User: How can a binder hold a site made of small and aliphatic side chains, exposed backbone and a few positive charges? The target is a bacterial Rieske (2Fe-2S) protein, and the minibinder has 77 residues.

Target: MKIKICRQQDLAEGSVRTAKVLARTIAVIRIDGELYGLEADCKHMKASIARGKIEGHTITCPAHGWQYDIRTGACLNEPWAQLKTFPVVVEDGQVCVEVSV

Starting binder: SNVPPEEAEEFIEGFKDQIFEYPNQIQEEMLKLGRKLIRQGYRDIAQKVLDLFEEFKREGKPYTEERMQRMKEILKQ

This is the structural model for those sequences.
Amino acid sequence: MKIKICRQQDLAEGSVRTAKVLARTIAVIRIDGELYGLEADCKHMKASIARGKIEGHTITCPAHGWQYDIRTGACLNEPWAQLKTFPVVVEDGQVCVEVSV
Amino acid sequence: SNVPPEEAEEFIEGFKDQIFEYPNQIQEEMLKLGRKLIRQGYRDIAQKVLDLFEEFKREGKPYTEERMQRMKEILKQ
């Protein structure tokens, strides 16, 4: 299903918006004009990455400093730690994420 | 892919939050979950999906009667 997150104009470059969708917390991130959707709960202790520092395509979880590639969801610290990624589309000026059970 | 039973319980709660804005899409996801749960042998959790359809019907949610009948057929498998 597609879930509206925010208006396109409300998602600034380098910013993060979160939404709860089908019992998941999803972060939508804009980097270099591209939109990325990620699980927002860090695999270490489920702290949110949404307030993490972004450097290039890397987001650092603020709790214990685990780093993730925004493009792939891969953890740079632990190879087994993978954030699920979600397709992001823009429809009628709305940033939407695709989520399924 | 398979759904862990604890995650399925979380999805069932999550459907309630989004039925107002996405009544058609949520009910299609409910049927998808029901099919997965039956395939995996979690008939007790699949019954909770039907119970939620019955709740949505009582609340007058659109498109519910046809999908509830489809969920009843899934439970017969």
């Amino acid at each position: 299903m597609k879930i509206k997150i925010c208006r396109q104009q409300d998602l600034a470059e380098g910013s993060v918006r979160t939404a709860k969708v089908l019992a998941r917390t999803i972060a939508v991130i804009r980097i270099d004009g591209e939109l990325y959707g990620l699980e927002a709960d860090c695999k270490h202790m489920k702290a949110s990455i949404a307030r993490g520092k972004i450097e290039g395509h890397t987001i650092t979880c603020p709790a214990h400093g685990w780093q993730y590639d925004i493009r792939t969801g891969a953890c740079l610290n632990e190879p087994w730690a993978q954030l699920k990624t979600f397709p992001v589309v823009v429809e009628d000026g709305q940033v939407c994420v695709e989520v399924s059970v | 892919s398979n759904v862990p039973p604890e995650e399925a319980e979380e999805f069932i709660e999550g459907f309630k939050d989004q039925i107002f804005e996405y009544p058609n899409q949520i009910q299609e996801e409910m049927l998808k979950l029901g099919r997965k749960l039956i395939r995996q042998g979690y008939r007790d959790i699949a019954q909770k999906v039907l119970d939620l359809f019955e709740e949505f019907k009582r609340e007058g949610k659109p498109y519910t009667e046809e999908r509830m009948q489809r969920m009843k057929e899934i439970l017969k498998q």

Advisor: It can combine nonpolar packing with hydrogen bonds. Here the binder's first helix meets the target around Leu22 and Arg24, while its second meets the chain ends, Met1 and Val101. All structures and outcomes here are predicted, not measured. Each design is compared with the template, the best design so far.

User: If binder Gln18 to Tyr is made, does the grip loosen?

Advisor: No, the predicted grip tightens, and this becomes the template. In the first helix, Gln18 hydrogen-bonds to the target backbone at Lys20 and Leu22. Tyr keeps the Lys20 bond and lies against Ile3 and Leu22, so the ring probably helps by covering nonpolar surface.

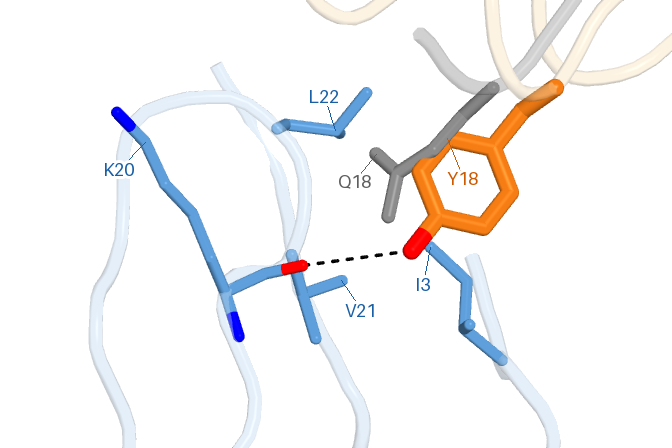
Gln18 to Tyr, with the old side chain gray, the new one orange, and target Ile3, Lys20, Val21 and Leu22 blue. Throughout, dashed lines are the polar contacts of just the one model drawn; some don't hold up in repeat predictions, and the text doesn't count them.

User: Is Tyr22 to Asp with Glu29 to His favourable or unfavourable?

Advisor: Strongly unfavourable, by prediction. The binder's loop residue Tyr22 covers target Met1 and Ile3 and bonds to the Lys4 backbone, while Glu29, in the second helix, bonds to target Ser100 and the Val101 backbone. The variant cannot be placed reliably, and neither edit can be blamed alone.

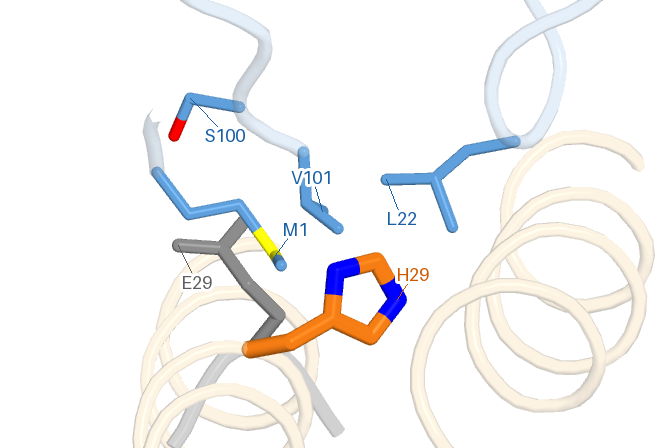
Glu29 to His, overlaid on the earlier pose, near target Met1, Ser100 and Val101.

User: Does Glu29 to Tyr make a weaker binder?

Advisor: Yes, it is predicted to be far weaker. With no trustworthy pose, its new contacts are unknown. A bulky ring may be unable to reproduce glutamate's hydrogen bonds at the target's tail.

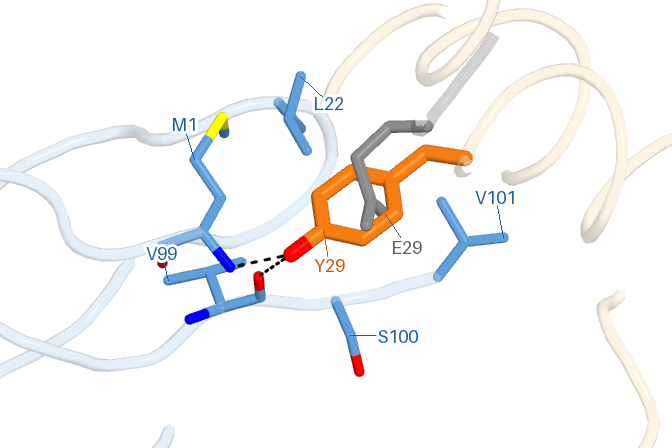
Glu29 to Tyr beside target Met1, Ser100 and Val101.

User: Does Tyr18 to Phe with Ile26 to Val give the target a stronger partner?

Advisor: No, a roughly equivalent one in the prediction, so the template stays. Phe18 loses the bond to target Lys20 but packs against Ile3, Val21 and Leu22. In the second helix, Val26 touches target Met1 as Ile does. The preserved packing seems sufficient.

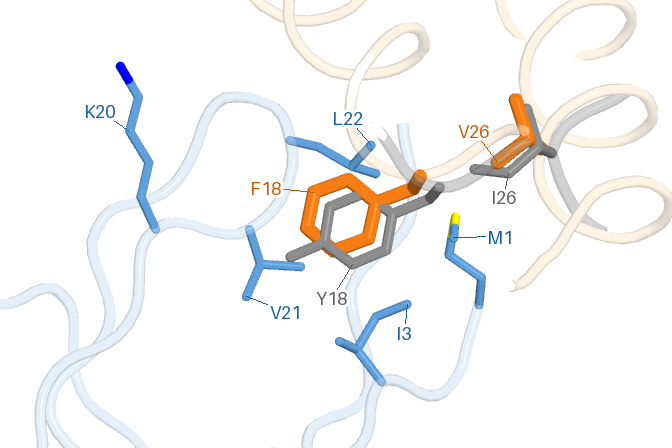
Tyr18 to Phe and Ile26 to Val with target Met1, Ile3, Val21 and Leu22.

User: Good or bad for binding: Phe11 to Leu with Tyr22 to Phe?

Advisor: Bad, as modelled. In the first helix, Leu11 keeps contact with target Leu22, Ala23 and Val101 but not Arg24 or Ser100. Phe22 still covers target Met1 and Ile3, without the Lys4 backbone bond. Either edit could be responsible.

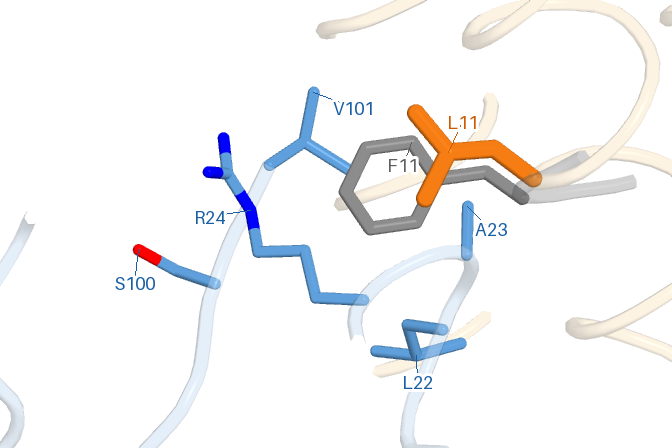
Phe11 to Leu among target Leu22, Ala23, Arg24, Ser100 and Val101.

User: Would Glu10 to Val with Gln25 to Phe loosen the grip?

Advisor: Yes, the predicted grip loosens. Val10, in the first helix, still touches target Ala23, and Phe25, in the second, keeps target Met1 and adds Ser100. Binder Tyr22 loses its bond to target Lys4, which may contribute, though the edits cannot be separated.

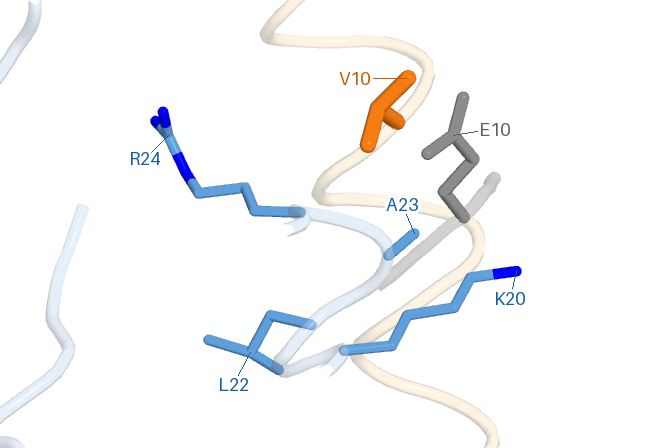
Glu10 to Val near target Lys20, Ala23 and Arg24.

User: State whether Glu7 to Asp is favourable or unfavourable.

Advisor: Unfavourable, by prediction. Glu7, in the first helix, forms a salt bridge with target Arg24, whereas Asp makes no lasting contact. The charge is unchanged, but a side chain one carbon shorter apparently cannot reach.

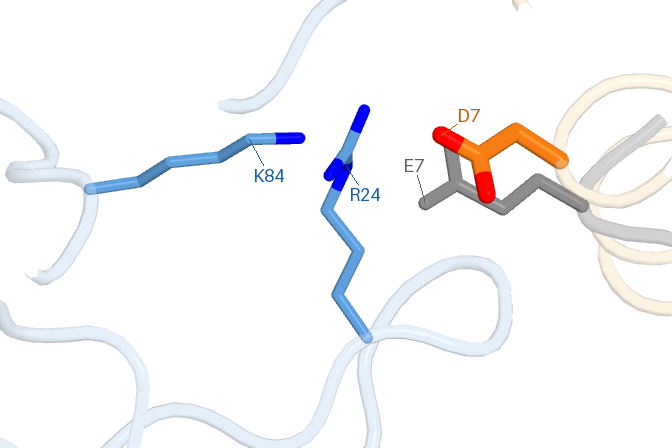
Glu7 to Asp with target Arg24 and Lys84.

User: Does Phe11 to Leu alone make a weaker binder?

Advisor: Yes, predicted binding is weaker. Contacts with target Arg24 and Ser100 disappear again, and this edit hurts even with binder Tyr22 intact. Leucine probably lacks the breadth and reach of an aromatic ring.

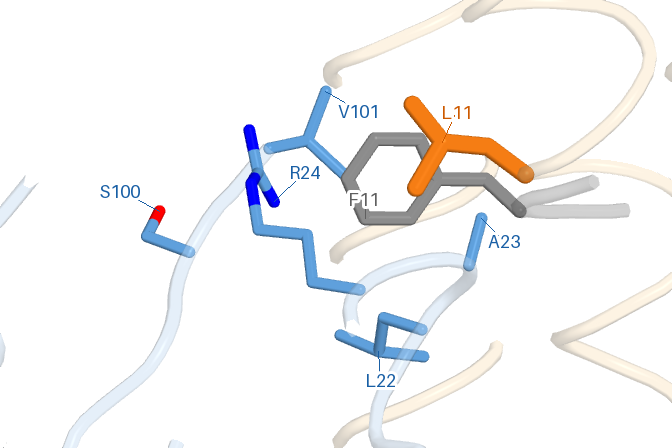
Phe11 to Leu beside target Leu22, Arg24, Ser100 and Val101.

User: Does Phe11 to Tyr with Gln25 to Asp give a stronger partner?

Advisor: Yes, a stronger one by prediction, and both edits enter the template. Tyr11 keeps target Leu22, Ala23 and Val101, trading packing on Arg24 and Ser100 for a hydrogen bond to the Ser100 backbone. Asp25 touches target Met1 as Gln does, and binder Tyr18 gains target Val21. The new bond is a plausible cause, but neither edit is isolated.

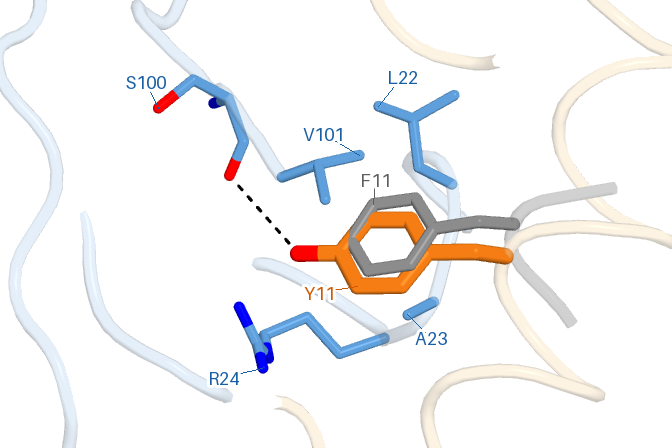
Phe11 to Tyr among target Leu22, Ala23, Ser100 and Val101.

User: Good or bad for binding: Lys32 to Leu?

Advisor: Very bad, as modelled. Lys32, in the second helix, both rests against target Val101 and bonds to its backbone, while Leu keeps only the packing. Binder Glu29 and Lys36 also stop packing there. An amine likely suits the oxygen atoms at this chain end.

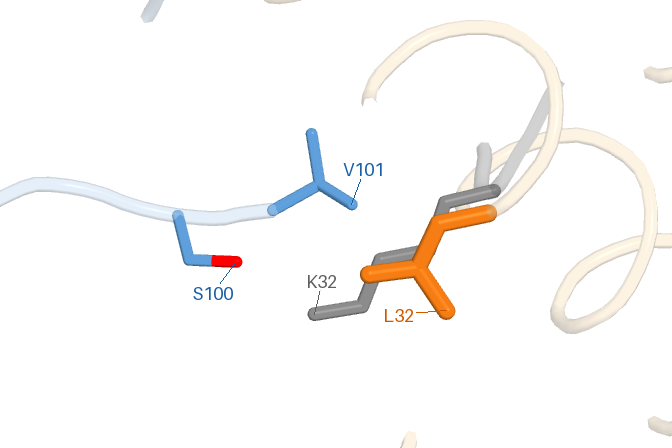
Lys32 to Leu beside target Ser100 and Val101.

User: Would Val3 to Leu cost the binder its grip?

Advisor: No, the predicted grip stays about the same, and the edit is not kept. Val3, in a loop, only grazes target Val101, and Leu makes no consistent contact, suggesting a peripheral position.

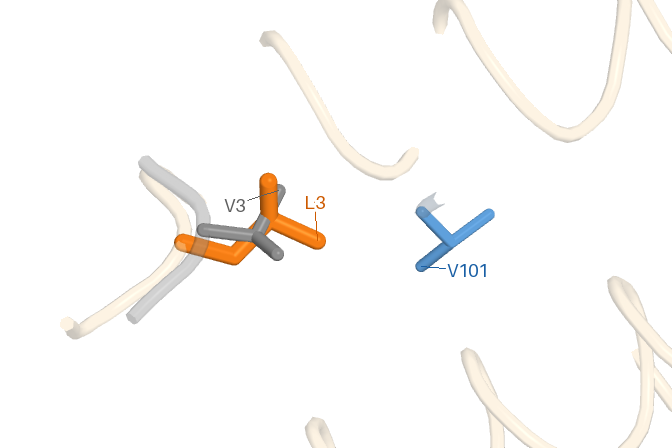
Val3 to Leu with target Val101.

User: Is Glu7 to Tyr favourable or unfavourable?

Advisor: Strongly unfavourable in the prediction. The salt bridge to target Arg24 gives way to a faint touch on Ala23, and binder Tyr18 slips off target Val21 and Leu22. Together with the Asp result, this suggests the position needs both charge and length.

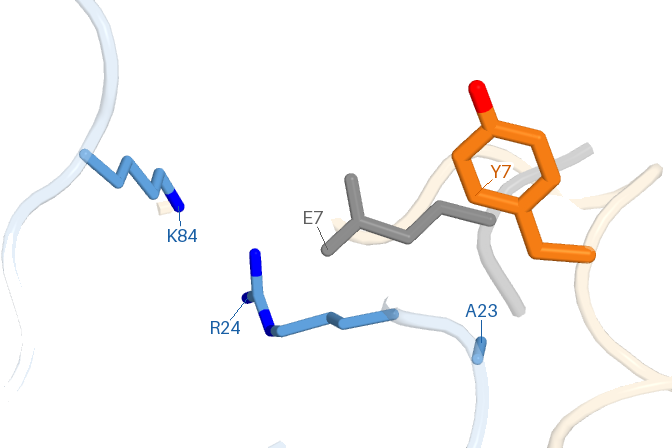
Glu7 to Tyr with target Ala23, Arg24 and Lys84.

User: Does Tyr18 to Phe alone make a weaker binder?

Advisor: Not weaker, just about equivalent by prediction, so Tyr stays. Phe loses the target Lys20 backbone bond but retains Ile3, Val21 and Leu22. The ring appears to matter more than its hydroxyl.

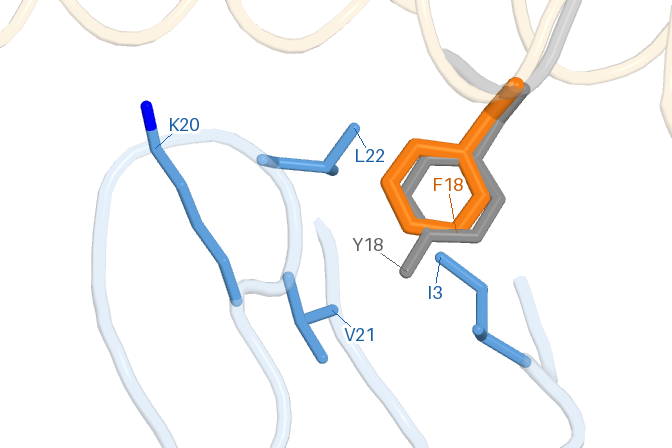
Tyr18 to Phe beside target Ile3, Lys20, Val21 and Leu22.

User: Does Leu33 to Phe give the target a stronger partner?

Advisor: No, a far weaker one, as modelled. Leu33, in the second helix, sits against target Val101, which Phe hardly touches. The salt bridge from binder Glu7 to target Arg24 also breaks, so the larger ring may shift how the binder sits.

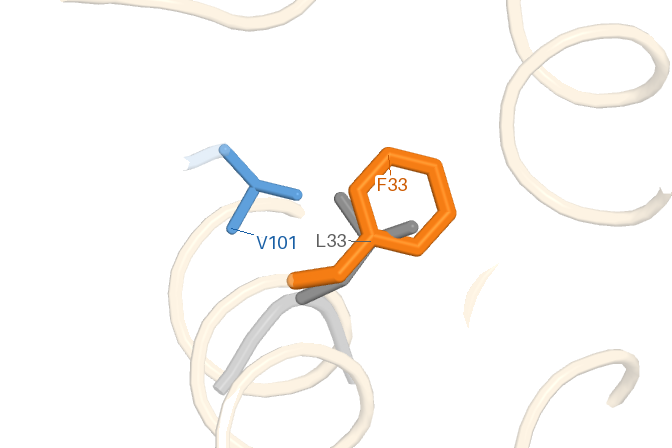
Leu33 to Phe near target Val101.

User: Good or bad for binding: Tyr18 to Leu with Glu29 to Val?

Advisor: Very bad, by prediction. Leu18 retains only target Leu22, losing Ile3, Val21 and the Lys20 bond. Val29 touches target Val101 but loses its backbone bond and the Ser100 contact. Both helices give up contacts, and each edit's share is unknown.

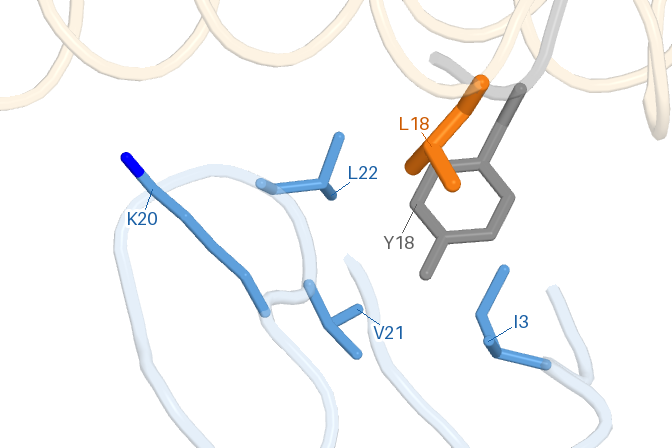
Tyr18 to Leu with target Ile3, Lys20, Val21 and Leu22.

User: If Glu10 to Arg is made, does the grip loosen?

Advisor: No, the predicted grip tightens, and Arg10 joins the template. Glu10 simply rests against target Ala23, while Arg also hydrogen-bonds to its backbone. Arginine can donate a bond to a carbonyl, as glutamate cannot, which may explain the gain.

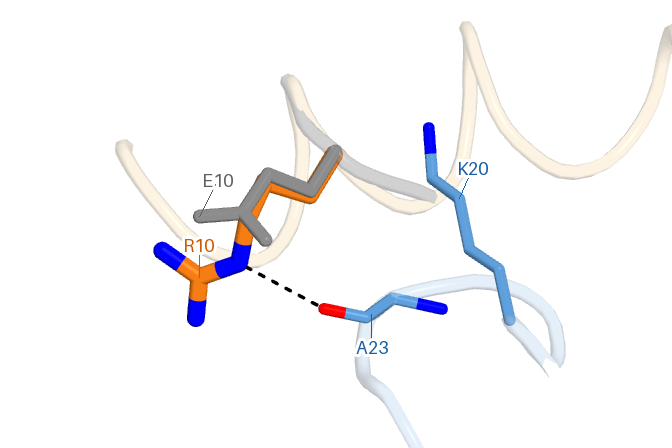
Glu10 to Arg beside target Lys20 and Ala23.

User: Is Phe15 to Leu with Tyr22 to Phe favourable or unfavourable?

Advisor: Strongly unfavourable, as computed. In the template, Phe15 of the first helix spans target Leu22 and Val101, and Tyr22 bonds to the target Lys4 backbone. The variant has no dependable pose, so its contacts cannot explain the loss.

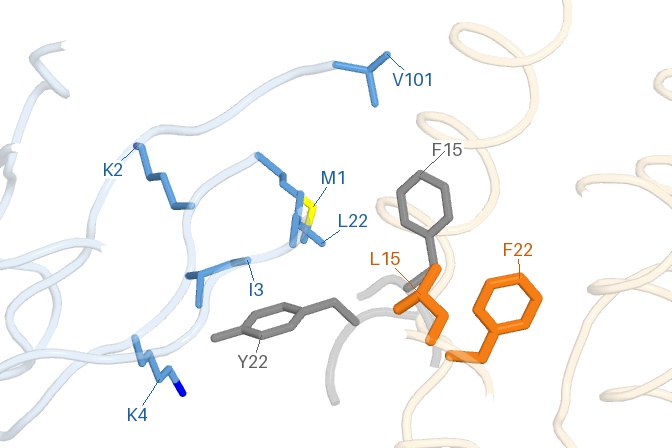
Phe15 to Leu and Tyr22 to Phe, overlaid on the earlier pose, with target Met1, Ile3, Lys4, Leu22 and Val101.

User: Does Phe15 to Met make a weaker binder?

Advisor: Yes, far weaker by prediction. Met only brushes target Leu22 and Val101, where Phe packs against both. A flexible chain seems a poor substitute for a broad, rigid ring.

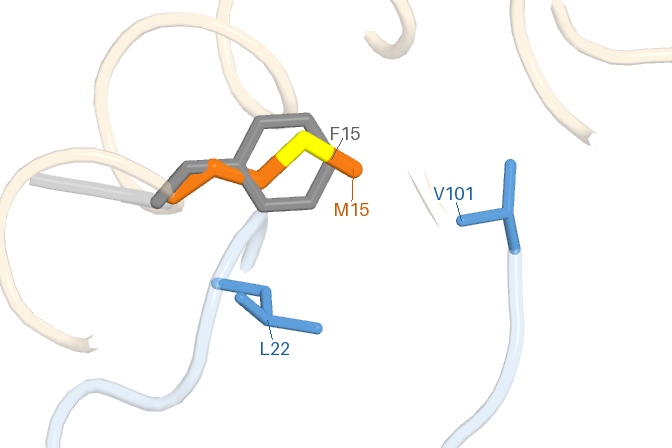
Phe15 to Met with target Leu22 and Val101.

User: Which design is best overall, and what does this target want?

Advisor: The best carries Glu10 to Arg, Phe11 to Tyr, Gln18 to Tyr and Gln25 to Asp. It is predicted to bind far better than the start, with a confidently modelled interface.

Final binder: SNVPPEEAERYIEGFKDYIFEYPNDIQEEMLKLGRKLIRQGYRDIAQKVLDLFEEFKREGKPYTEERMQRMKEILKQ

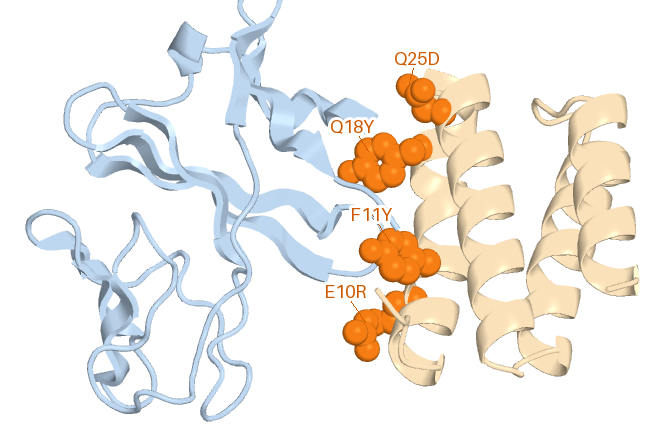
The final complex, with the target pale blue, the binder pale orange and the changed side chains as orange spheres.

The predictions favour aromatic rings at binder positions 11, 15 and 18, covering the target's nonpolar surface around Ile3, Leu22 and Val101. That means Phe at 15, Tyr or Phe at 18, and Tyr at 11, though its gain is seen only alongside Asp25. Around the rings, they favour long polar side chains: Glu7 for target Arg24, Arg10 for the target Ala23 backbone, and Glu29 and Lys32 for the target's tail. Binder Leu33 suits target Val101. Binder Tyr22 and Lys36 add backbone bonds, though neither is edited alone.

The predictions argue against Leu at 11, Met at 15, Tyr at 29, Phe at 33, shortening or neutralising Glu7, and removing the amine of Lys32.